# A nanobody against a bacterial DUF3892 domain

## The starting interface

The starting design was a 119-residue nanobody, modelled with all three CDR loops touching its target, a bacterial DUF3892 domain-containing protein. No experimental measurements were used: the structures and binding effects are all computed predictions.

Target sequence: MAVRIICINKSEGYHENPHEAVSYYGWENEMTKERGRTDRVTMVKFMKEGGSAYVTDRFEKKVYCQVKKSSRGTEFLQTTSDGRLTNNLLELLECR

Starting nanobody: QVQLVESGGGLVQAGGSLRLSCAASGSLHLIVRMGWYRQAPGKQRELVATIDSRGTINYADSVKGRFTISRDNAKNTVYLQMNSLKPEDTAVYYCRHLVLQRDSLAAYWGQGTQVTVSS

In silico complex, binder last:
Amino acid sequence: MAVRIICINKSEGYHENPHEAVSYYGWENEMTKERGRTDRVTMVKFMKEGGSAYVTDRFEKKVYCQVKKSSRGTEFLQTTSDGRLTNNLLELLECR
Amino acid sequence: QVQLVESGGGLVQAGGSLRLSCAASGSLHLIVRMGWYRQAPGKQRELVATIDSRGTINYADSVKGRFTISRDNAKNTVYLQMNSLKPEDTAVYYCRHLVLQRDSLAAYWGQGTQVTVSS
């Protein structure tokens, strides 16, 4: 069972790595369709504890996330496709 | 607001089998990891088995090959099949679920069920 990331919230200010700007991930449970919005630190813990998260691309294909760490030690979610990092999360709309 | 209830414990002779169940109820947005822990008198609580939302299973070395964790997502229930039981398996067995709720990640514990293995 996984969550689909559907929106993000970004904090203001300078971020050397744009993924560090994400303060919240908005999600939908793929099985129940229940929704939540969870801060970055807690979503990182969710992933480390065995959780699964993805974004749907424009072809309705699941693009899964993994935990990554910036050079400053900040942890965040980032999508991967065919073994390569992608920025699909950064393309999402702001959570209202 | 999540409640976990264990059942299936009891007294059994060495070499015997028991099946534990843990039924979850309440506000269950996403169960990330389900698990069984045990605590014998005078010892620290220890991990027995886990299964996560990706289907990854982990067992303590002391139970590998004898115990099997499984789940029924439709019933929000996790099971522990315990075969070839030994006296050292005597403990209170607890289920633990890690749940992603709307805005938090929280662990929930059951009350425990006693398993006693006589020689």
């Amino acid at each position: 069972m996984a969550v689909r990331i559907i929106c993000i919230n970004k904090s203001e200010g300078y971020h050397e790595n744009p993924h560090e700007a994400v303060s919240y991930y908005g999600w939908e449970n793929e099985m129940t369709k229940e929704r939540g919005r969870t801060d970055r630190v807690t979503m990182v813990k969710f992933m480390k504890e065995g959780g699964s998260a993805y974004v749907t691309d424009r072809f309705e294909k699941k693009v899964y996330c993994q935990v990554k760490k910036s050079s400053r030690g900040t942890e965040f979610l980032q999508t991967t496709s065919d073994g390569r990092l992608t920025n699909n999360l950064l393309e999402l709309l702001e959570c209202r | 607001q999540v409640q976990l209830v264990e059942s299936g414990g009891g007294l059994v002779q060495a070499g015997g089998s028991l099946r534990l169940s843990c039924a979850a109820s309440g506000s269950l947005h996403l169960i990330v990891r389900m698990g069984w822990y045990r605590q014998a008198p005078g010892k620290q609580r220890e991990l027995v088995a886990t299964i996560d939302s990706r289907g990854t299973i982990n067992y303590a070395d002391s139970v590998k090959g004898r115990f099997t964790i499984s789940r029924d997502n439709a019933k929000n229930t996790v099971y522990l099949q315990m075969n070839s039981l030994k006296p050292e398996d005597t403990a209170v067995y607890y289920c633990r679920h890690l749940v992603l709720q709307r805005d938090s990640l929280a662990a929930y514990w059951g009350q425990g069920t006693q398993v006693t293995v006589s020689s």

Residues are numbered sequentially along each chain, without an antibody numbering scheme. All mutations were in the nanobody.

The binder gathered around a target helix carrying K45, F46 and E49. Its L30 and V32 in CDR1, and L100 and L105 in CDR3, all lay against F46, while its R33 formed a salt bridge with E49. CDR2 covered the target's loop at G50 and G51. This design served as the first lead, and each variant was built from and compared with the current lead.

## CDR2 and the rim of the helix

With R54L and L105D, the binder was predicted to rank far below the current lead. R54 had rested on target G50 and hydrogen-bonded to the backbone of G51, while L105 had covered target K45 and F46. No reliable pose emerged. Leucine has no side-chain hydrogen bond to offer, and aspartate suits an aromatic surface poorly, so either could have been responsible.

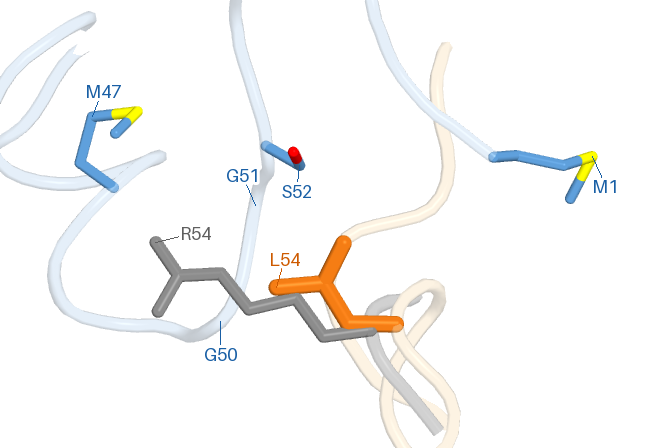
R54L overlaid on the earlier pose near target M47, G50 and G51, with the old side chain gray, the new one orange and target residues blue. The close-ups each come from a single predicted structure, whose polar contacts are dashed; a bond that most other predictions lack is treated as absent in the text.

The predicted effect of D52Q with L105S on affinity was strongly detrimental. D52, in CDR2, had sat against target G50. The variant lengthened that side chain and shrank the nonpolar cover over target K45 and F46. Its placement was too uncertain to read new contacts.

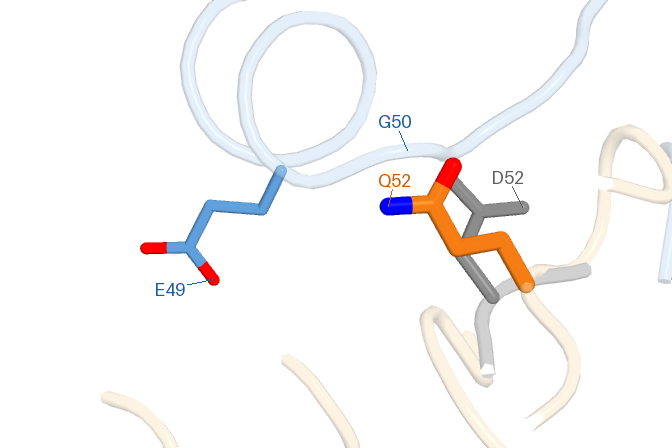
D52Q beside target E49 and G50.

D52N was then made alone, and binding was expected to stay about the same. Asparagine lay against target G50 as aspartate had, although binder R33 lost its hydrogen bond to the E49 backbone. The negative charge therefore seemed dispensable when size was preserved. The lead kept D52.

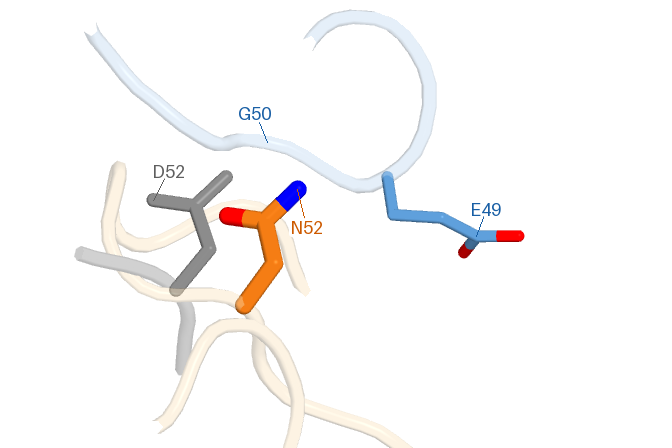
D52N beside target E49 and G50.

Carrying H29Y and L100Y, the binder likely ranked far below the current lead. H29, in CDR1, had hydrogen-bonded to target E34, and L100 had nestled against target W27 and F46. Two larger rings may have crowded these sites, but the model found no dependable arrangement.

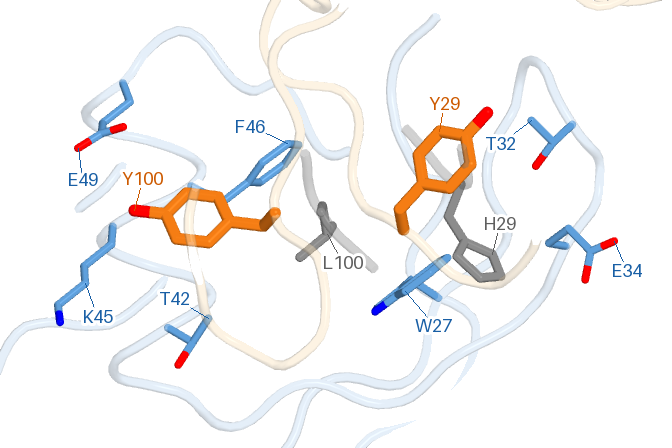
H29Y and L100Y, with target W27, E34 and F46.

For R54N, the computed effect on affinity was severely detrimental, and the complex could not be placed with confidence. This single mutation suggested that polarity was not enough at position 54. Arginine's reach or charge probably mattered in engaging target G50 and the G51 backbone.

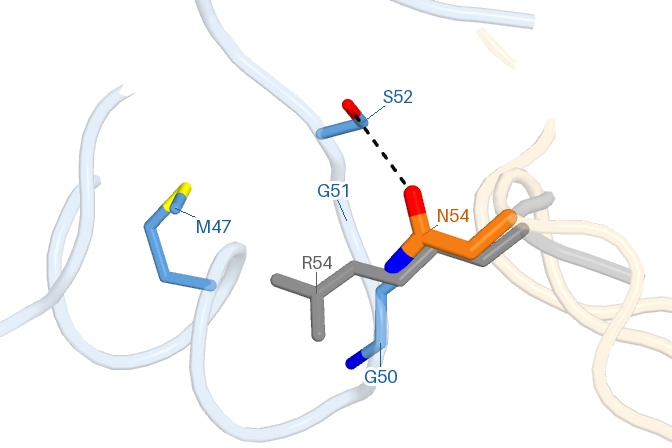
R54N near target M47, G50, G51 and S52.

## The aromatic patch and its neighbours

The next variant combined D52E and L100I, and the predicted outcome was a steep decline. Both mutations look conservative, yet no credible pose remained. Glutamate needs more room beside target G50, and isoleucine branches closer to the backbone, changing the shape offered to target W27 and F46. Their effects could not be separated.

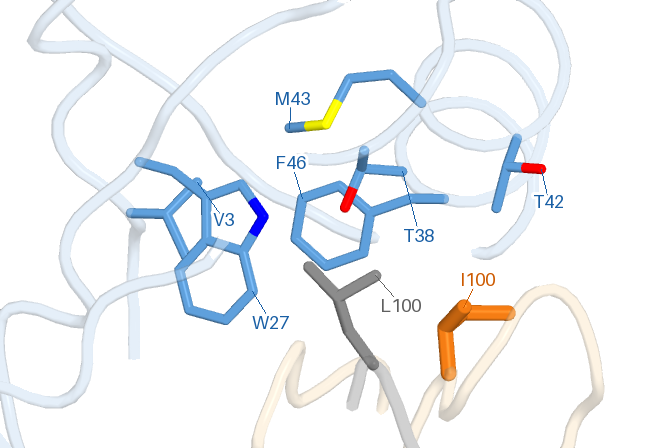
L100I among target W27, T38, M43 and F46.

With V32R and L100D, the modelled binder fell far below the current lead. V32 had touched target F46, E49 and G50, and L100 had met W27 and F46. The new binding mode was unresolved, but placing charges against this aromatic surface would plausibly carry a desolvation cost.

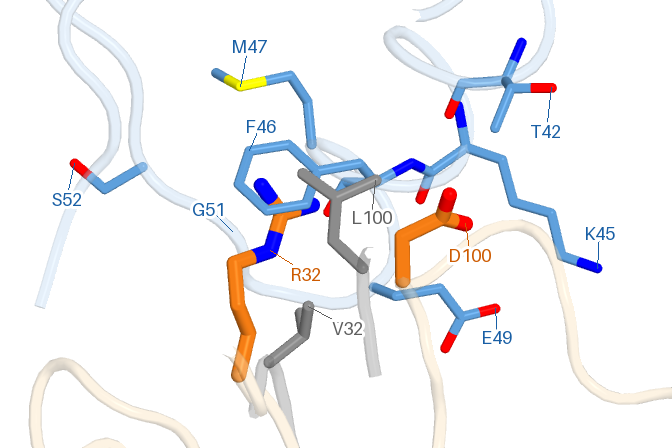
V32R and L100D overlaid on the earlier pose near target K45, F46 and E49.

The expected effect of R33K with R102P on affinity was beneficial. Lysine kept the salt bridge to target E49, though not arginine's hydrogen bond to its backbone. In CDR3, proline preserved the main-chain hydrogen bond with target R37. Binder L30 also reached target A2, and binder R54 bonded to the G50 backbone. Proline may have stiffened the loop, but neither mutation was tested alone. This variant became the lead.

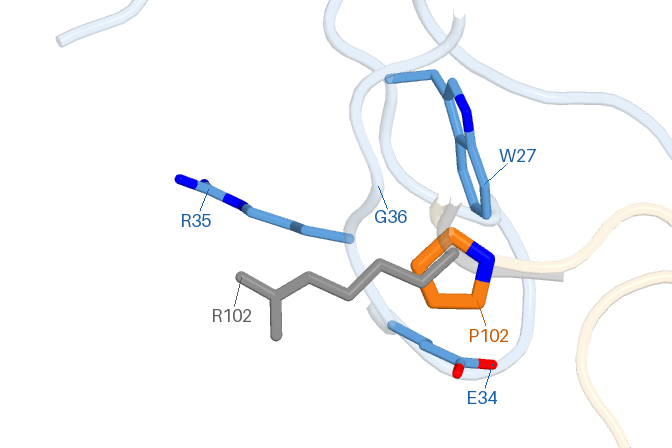
R102P near target W27, E34, R35 and G36.

H29F was introduced next, and predicted binding declined sharply, leaving no trustworthy pose. Histidine had both leaned on target E34 and hydrogen-bonded to it. A larger, wholly nonpolar ring probably made a poor neighbour for that carboxylate.

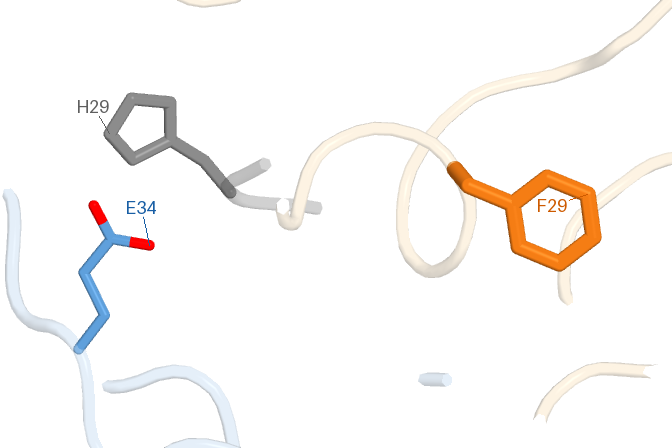
H29F overlaid on the earlier pose beside target E34.

With V32L and S53N, the binder was expected to rank far below the current lead. Leucine extended valine's contacts from target F46 and E49 to G50 and G51. In CDR2, asparagine traded serine's hydrogen bond to the G50 backbone for one to the backbone of target M1, and binder R54 also lost its bond to G50. The larger side chains may have disturbed the fit against the glycine loop despite touching more of the target.

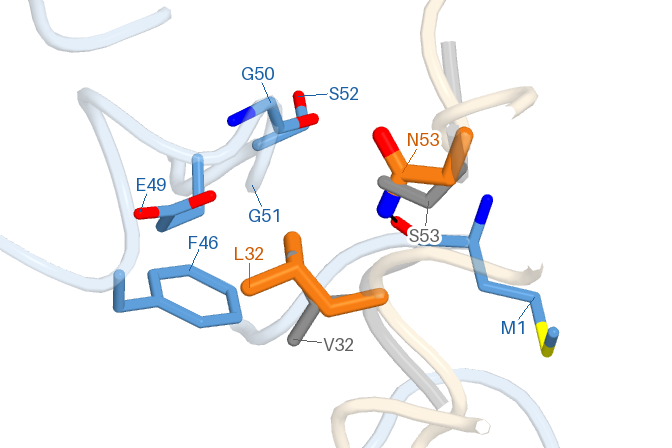
V32L and S53N among target M1, F46, E49, G50 and G51.

For S53T with P102T, the modelled effect on affinity was strongly detrimental. T53 retained the bond to target G50, while position 102 exchanged its main-chain bond with target R37 for one to T38. The gains of binder L30 at A2 and R54 at G50 vanished, along with binder H29's bond to E34. These scattered losses suggested a small shift of the whole binder.

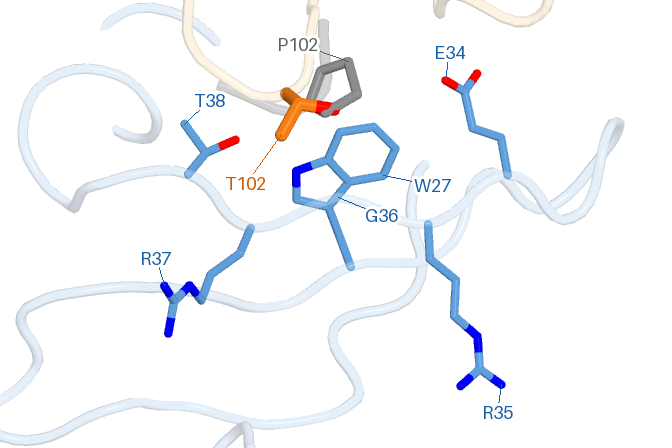
P102T near target E34, R37 and T38.

## CDR1 and CDR3 between strands and helix

L30F was made alone, and the predicted outcome was a large improvement. Leucine had touched target M1, A2 and F46. Phenylalanine kept those contacts and added V3, W27 and N29, apparently filling a mostly hydrophobic hollow between strands and helix. Binder R54 gained a bond to the target's M47 backbone and lost the one to G50. Binder H29 lost its bond to E34, so that bond alone could not explain the earlier preference for histidine, and binder L105 slipped off F46. This variant became the lead.

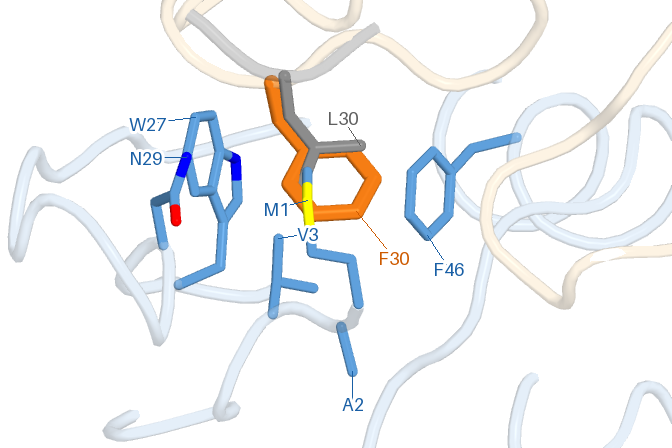
L30F among target M1, A2, V3, W27, N29 and F46.

With D103T and L105V in CDR3, the binder likely ranked above the current lead. D103 had only grazed target R37, whereas T103 made a backbone hydrogen bond to target T42. Valine, though smaller than leucine, touched F46 as well as K45. Binder P102 now paired with the backbone of target D39, L100 reached T38, and H29 regained its bond to E34. The loop seemed to settle more closely against the target, and both mutations were carried forward.

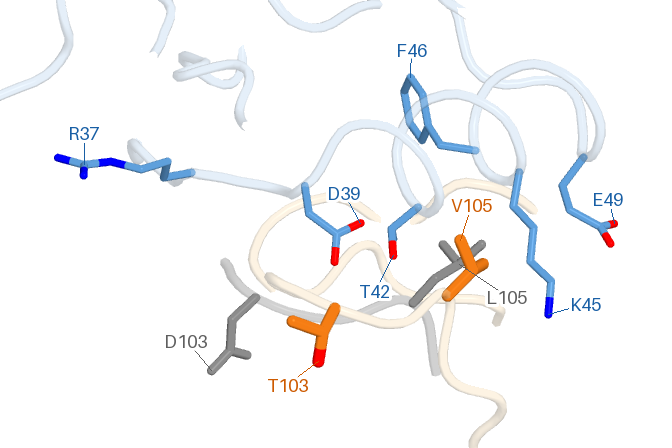
D103T and L105V near target R37, D39, T42, K45 and F46.

The computed effect of F30Y with D52L on affinity was heavily detrimental, and no convincing pose was found. Tyrosine may have pushed a hydroxyl into the hollow by target W27 and F46, or leucine may have fitted poorly where aspartate had met target G50.

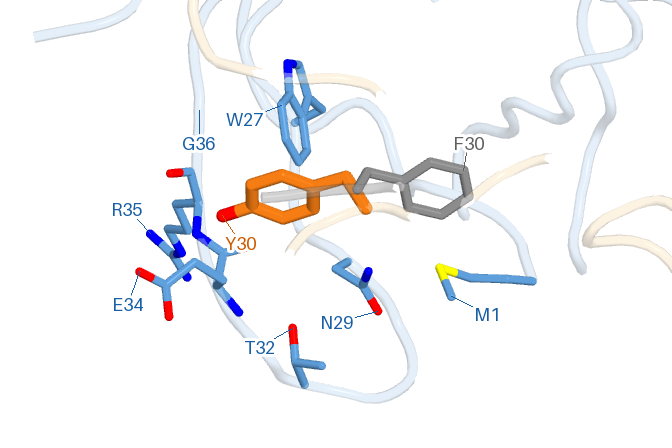
F30Y near target M1, W27, N29 and E34.

K33Q and D52F were made together, and binding was predicted to decline steeply. Glutamine lost lysine's salt bridge to target E49 and found no lasting partner. F52 spread from target G50 onto E49, while binder R54 moved its hydrogen bond from the G51 backbone to G50. Lost charge pairing was a plausible cause, as was the added bulk.

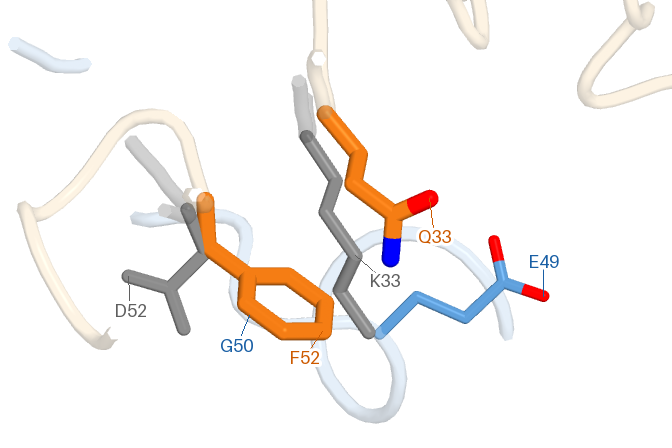
K33Q and D52F beside target E49 and G50.

With F30L and P102V, the binder likely ranked far below the current lead. Leucine still touched target V3, W27, N29 and F46 but no longer M1 or A2, and valine kept the main-chain bond with target D39. The result agreed with the earlier preference for phenylalanine, although removing proline may have contributed.

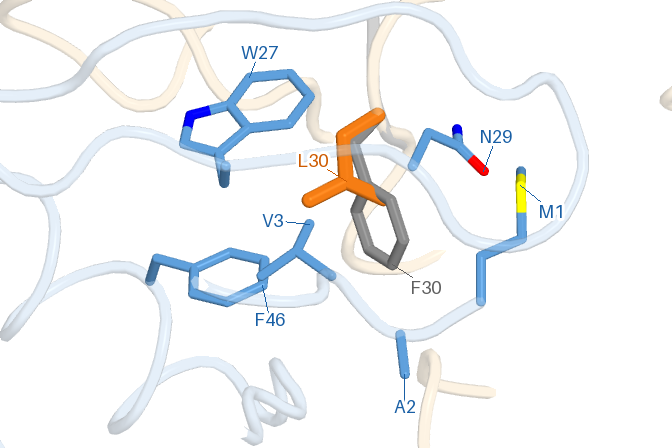
F30L among target M1, A2, V3, W27, N29 and F46.

## What the target wants from a binder

The best design carried L30F, R33K, R102P, D103T and L105V. It had a confidently modelled interface and was predicted to bind far better than the start.

Final nanobody: QVQLVESGGGLVQAGGSLRLSCAASGSLHFIVKMGWYRQAPGKQRELVATIDSRGTINYADSVKGRFTISRDNAKNTVYLQMNSLKPEDTAVYYCRHLVLQPTSVAAYWGQGTQVTVSS

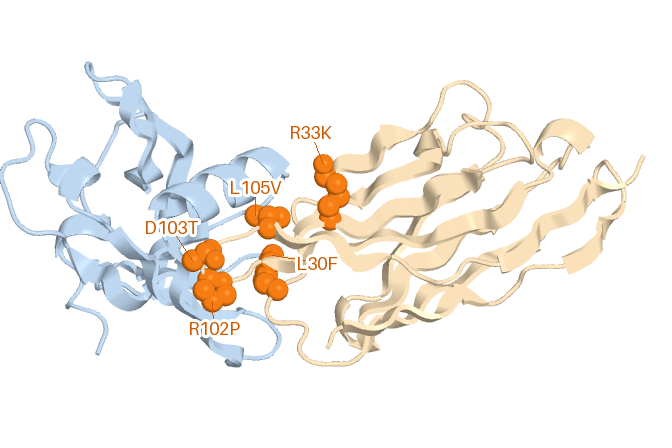
The final complex, with the target pale blue, the binder pale orange and side chains that differ from the start as orange spheres.

The predictions favored a closely fitted nonpolar core around target W27 and F46. Phenylalanine at binder position 30 gave the clearest individual gain, and it was supported by V32, L100 and V105. Around that core they favored a positive residue at binder position 33 facing target E49, histidine at 29 beside E34, and arginine at 54 reaching the M47 and G51 backbone. Small polar residues, aspartate or asparagine at 52 and serine at 53, suited the target's glycine loop. In CDR3, P102 and T103 accompanied backbone hydrogen bonds to target D39 and T42.

The predictions disfavored phenylalanine at binder position 29 and asparagine at 54, each tested alone. Evidence from paired mutations, which is less direct, also argued against charges on the aromatic patch, larger side chains at 32, 52 or 53, and loss of the positive charge at 33.